Student: The target is a bacterial FCP1 homology domain-containing protein: MNIYLDIDGVILANDIQEAKHSKEFIKYLTDNHNVYWLTTHCKGDAEYTVNFVSRYFDPETIELLKKIKPTNWDTLKTEAIDFDKPFLWFDDQLFDSEKDELDCRNLLDSWIEIDLSKNVDQLKDLIENFPSKSNG

The starting binder is a nanobody: EVQLVESGGGLVQAGESLRLSCAASGSKLFNIGYGWYRQPPGKQREGVAAISSYGRITYAESVKGRFAISKANAKNTVYLQMNSLRPEDTAVYYCKVLFLNVDYWGQGTQVTVSS

How does it sit?

Tutor: Numbering runs sequentially along each chain, without an antibody scheme. In the binder's CDR1, K28 forms a salt bridge with target D125, and F30 rests against D125 and L126. In CDR2, S53 hydrogen-bonds to target D109, while Y54 and R56 meet target D103. In CDR3, L100 nestles among target L88, I112, L126, F130 and P131. All structures and outcomes here are computed predictions, not laboratory measurements.

Student: Up, down or flat: how do S27N and D103E together affect binding?

Tutor: Down, by prediction. Binder S27 only grazes target N129, and the binder's own D103 has no stable contact. The new design cannot be placed reliably, so contacts don't explain the drop.

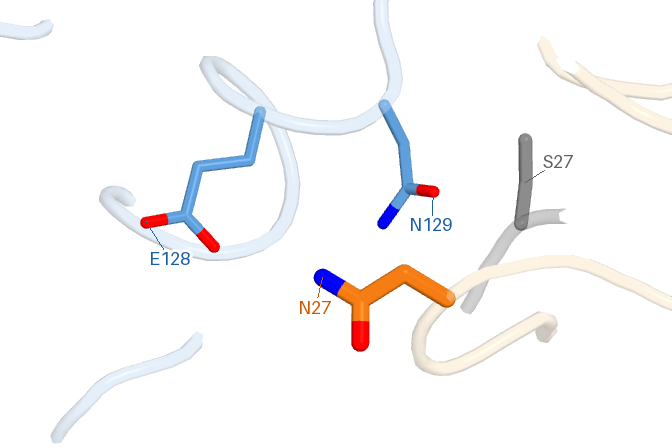
S27N near target E128 and N129, with the old side chain gray, the new one orange and target residues blue. Dashes in these pictures mark polar contacts in a single prediction; the text counts only contacts that most of the models share.

Student: Which direction does affinity move with D103E alone?

Tutor: Upward in the model, so this becomes the parent sequence. The longer glutamate keeps the charge and still has no steady partner, but binder N101 gains a hydrogen bond to the backbone of target F87. The benefit may be indirect, and S27N looks responsible for the previous loss.

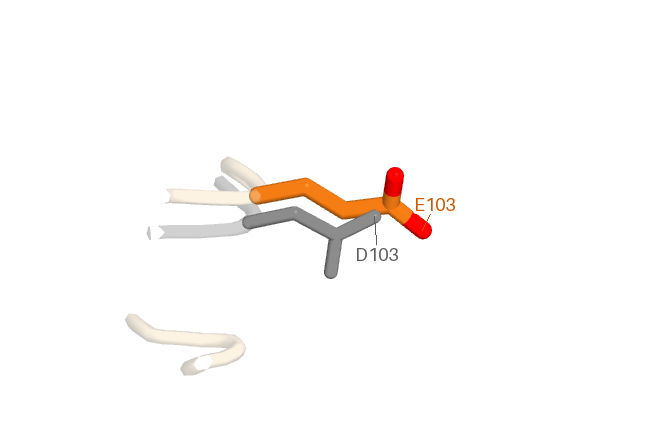
Binder change D103E, with no target residue close enough to draw.

Student: Would L100F bind any differently from the parent sequence?

Tutor: Yes, it is predicted to bind far more weakly. No dependable pose emerges. Leucine fits a hydrophobic pocket around target L88, I112 and L126, which may be unable to take a larger, rigid ring.

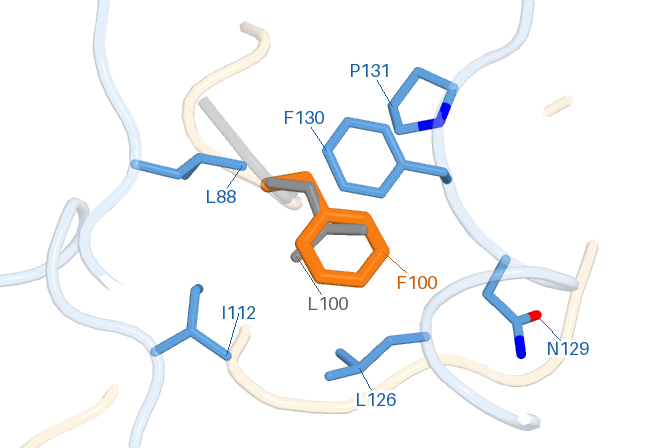
L100F among target L88, I112, L126, F130 and P131.

Student: Is F30L worth synthesizing for tighter binding?

Tutor: No, expect weaker binding. In the parent sequence, the ring lies against target D125, L126 and N129. Leucine meets target D115 instead, the pose shifts, and binder K28 loses its salt bridge and backbone hydrogen bond. The ring seems to hold CDR1 in place.

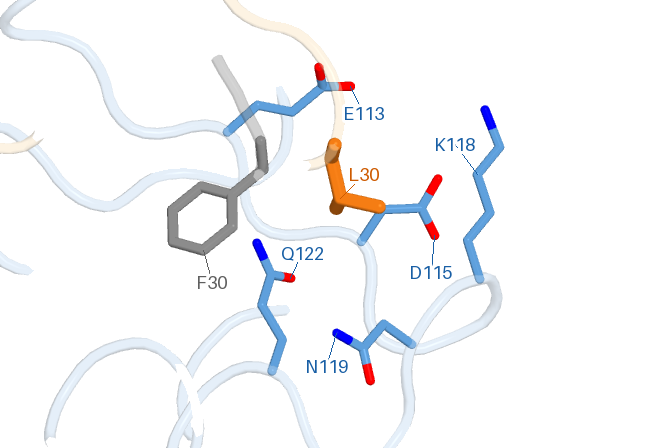
F30L, with the old binder laid onto the new pose, near target E113, D115 and K118.

Student: Does binding go up, down or stay flat with R56Q plus Y104M?

Tutor: Sharply down in the prediction, with no reliable placement. Glutamine cannot reproduce the salt bridge from binder R56 to target D103, while binder Y104 only brushes target P131 to begin with. Neither change can be singled out.

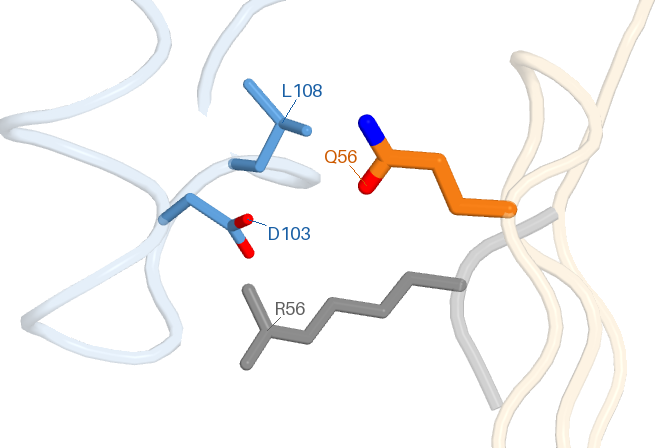
R56Q beside target D103 and L108.

Student: Where does affinity move with F30I and L100M?

Tutor: Far downward, as computed, and the pose is uncertain. Isoleucine removes the ring beside target D125 and L126, and methionine puts a flexible, unbranched chain in place of the pocket leucine. Both remain hydrophobic, which suggests shape matters, though either could cause the loss.

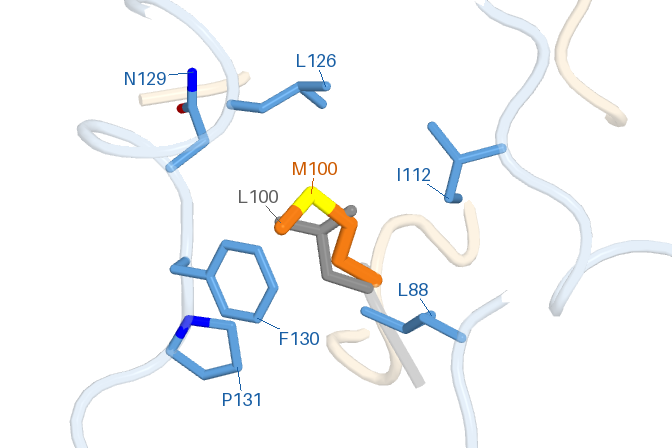
L100M among target L88, I112, L126, F130 and P131.

Student: Would Y54F make any difference to binding?

Tutor: Yes, modelled binding is weaker. Either ring contacts target L108 and W111, but only tyrosine hydrogen-bonds to the W111 backbone. Its hydroxyl probably matters, and a new bond from binder R56 to target N106 apparently doesn't compensate.

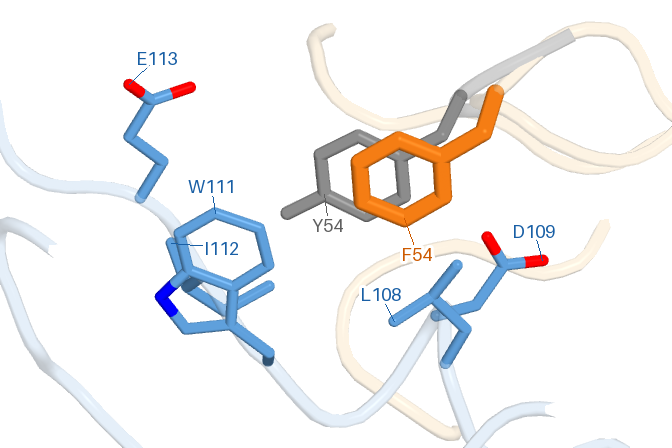
Y54F beside target L108, W111 and E113.

Student: Is F30Y worth making for a tighter grip?

Tutor: No, it is predicted to bind worse. Tyrosine leaves the patch around target L126 and hydrogen-bonds to target K118, while binder K28 and Y54 lose hydrogen bonds. As with leucine, a new partner seems a poor trade for phenylalanine's seat.

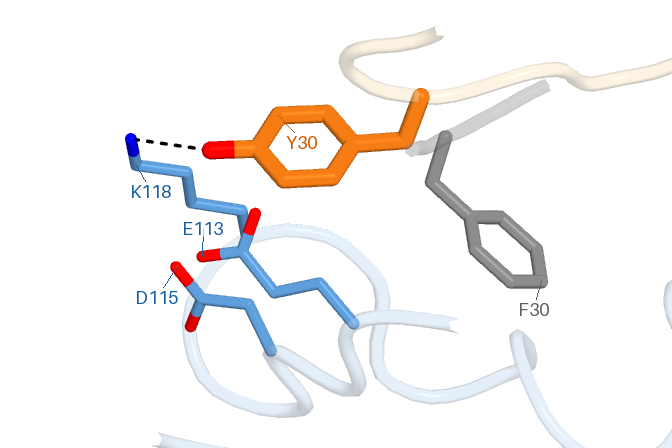
F30Y, with the old binder laid onto the new pose, near target E113, D115 and K118.

Student: Up, down or flat for V102M?

Tutor: Down, by a large predicted margin. The binder's compact valine leans on target P131. Methionine may be too long there, but without a trustworthy pose that is only an inference.

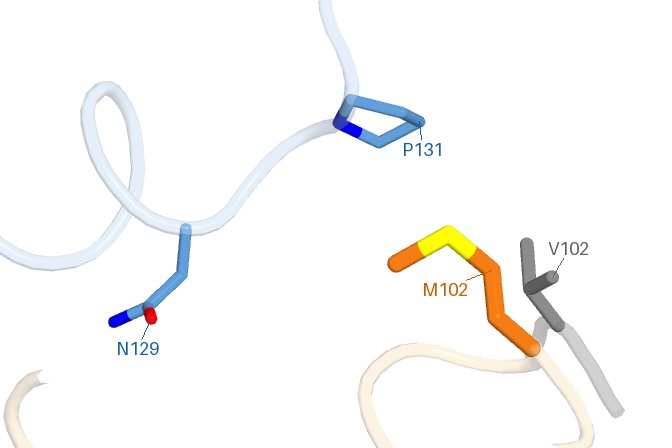
V102M near target N129 and P131.

Student: Which way does S52N move affinity?

Tutor: Upward, by prediction, and it joins the parent sequence. Serine just reaches target D109, whereas asparagine lightly touches target D103, L108 and D109. The longer polar group may suit this acidic edge, but these faint contacts explain little, and binder N101 loses its bond to target F87.

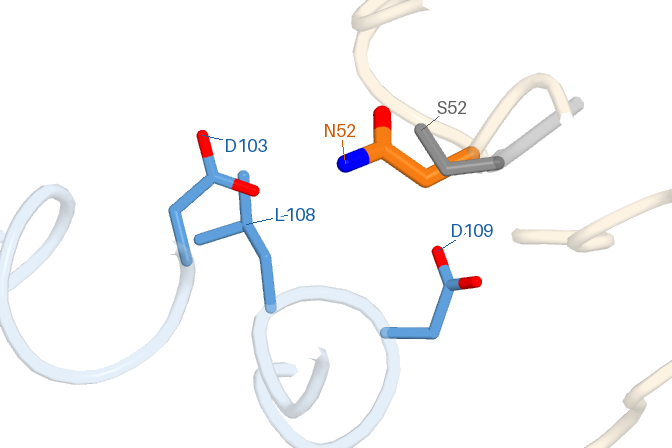
S52N beside target D103, L108 and D109.

Student: Would G33A with R56N bind differently from that parent sequence?

Tutor: Yes, more strongly in the model, and both carry forward. Alanine, like glycine, only skims target D109, though it may stiffen the loop. N56 gives up the salt bridge to target D103, so that pairing appears dispensable here. Binder F99 also gains contact with target P131. The credit can't be divided between the changes.

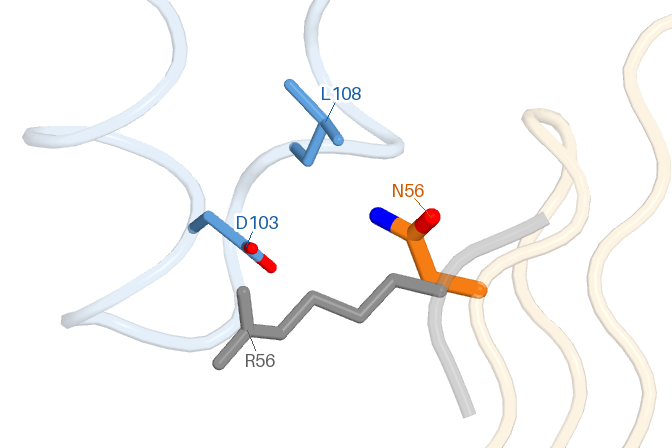
R56N near target D103 and L108.

Student: Should I synthesize N52L with N101H if I want tighter binding?

Tutor: No, expected binding is much worse, with no convincing pose. Leucine brings a nonpolar group to the acidic edge at target D103 and D109, and histidine adds bulk where binder N101 meets target M1 and L88. Either could be at fault.

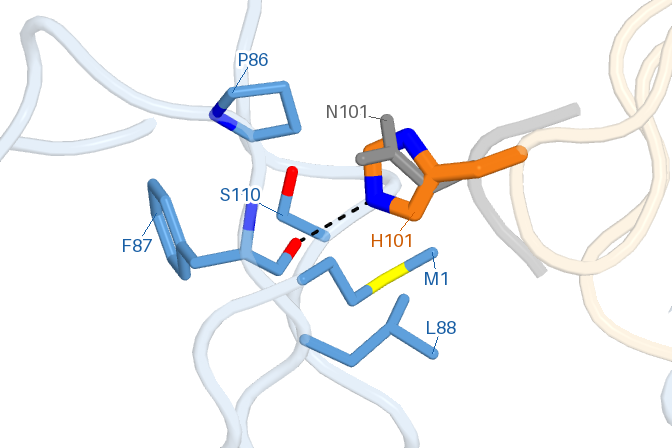
N101H near target M1, F87 and L88.

Student: Is binding up, down or flat with S27H and N56Y?

Tutor: Steeply down, as modelled. H27 hydrogen-bonds to target E128 and N129, and Y56 lies against target D103 and L108. However, binder L100 loses target L126, F99 loses target P131, and F30 loses target N129. Larger residues at the rim may unseat the core, though neither change is tested alone.

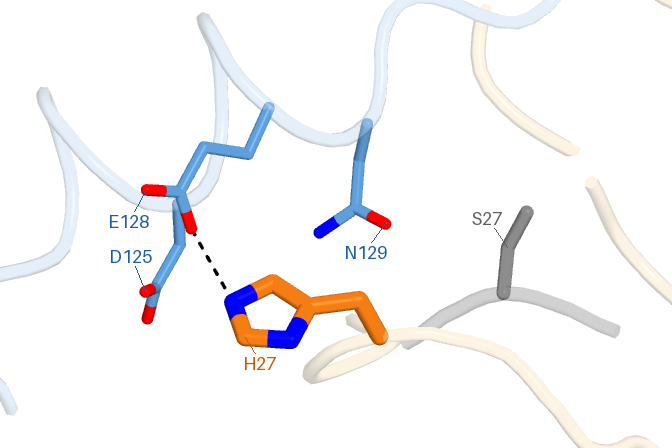
S27H beside target D125, E128 and N129.

Student: In which direction does N101L take affinity?

Tutor: Downward, the prediction says. Leucine keeps asparagine's contacts with target M1 and L88 and adds F87, but neighbouring binder L100 loses target L88. The added contact may come at the expense of the pocket's fit.

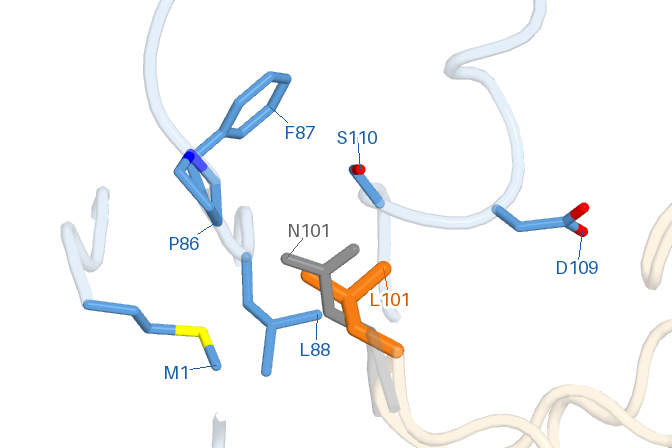
N101L near target M1, F87 and L88.

Student: Would F99I bind any differently?

Tutor: Yes, computed binding is weaker. Phenylalanine spans target N129 and P131, while isoleucine scarcely reaches P131. The broad ring probably covers this surface better than a shorter, branched chain.

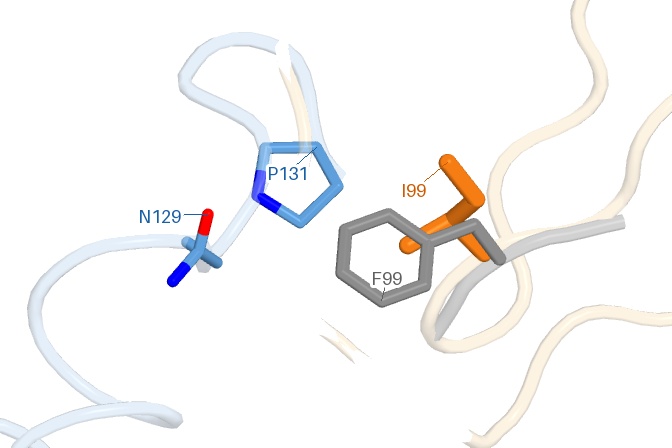
F99I beside target N129 and P131.

Student: Which design comes out best overall?

Tutor: The one carrying G33A, S52N, R56N and D103E: EVQLVESGGGLVQAGESLRLSCAASGSKLFNIAYGWYRQPPGKQREGVAAINSYGNITYAESVKGRFAISKANAKNTVYLQMNSLRPEDTAVYYCKVLFLNVEYWGQGTQVTVSS

It is predicted to bind far better than the start, with moderate confidence in its interface.

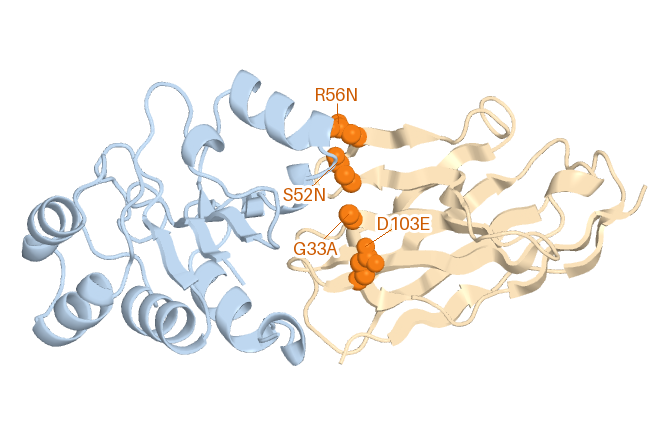
The final complex, with the target pale blue, the binder pale orange and side chains that differ from the start as orange spheres.

Student: So what does this target want from a binder?

Tutor: The predictions favor a closely fitted hydrophobic core: binder L100 in the pocket of target L88, I112, L126, F130 and P131, flanked by phenylalanines at binder 30 and 99 and a compact valine at 102. Polar anchors surround it, with binder K28 paired to target D125, S53 to target D109, and Y54 to the backbone of target W111 and E113.

At the binder's margins, they favor asparagine at 52 and 101, glutamate at 103, A33 together with N56, and probably keeping S27. They argue against reshaping the core side chains, removing the Y54 hydroxyl, or adding rim contacts that cost the core its own.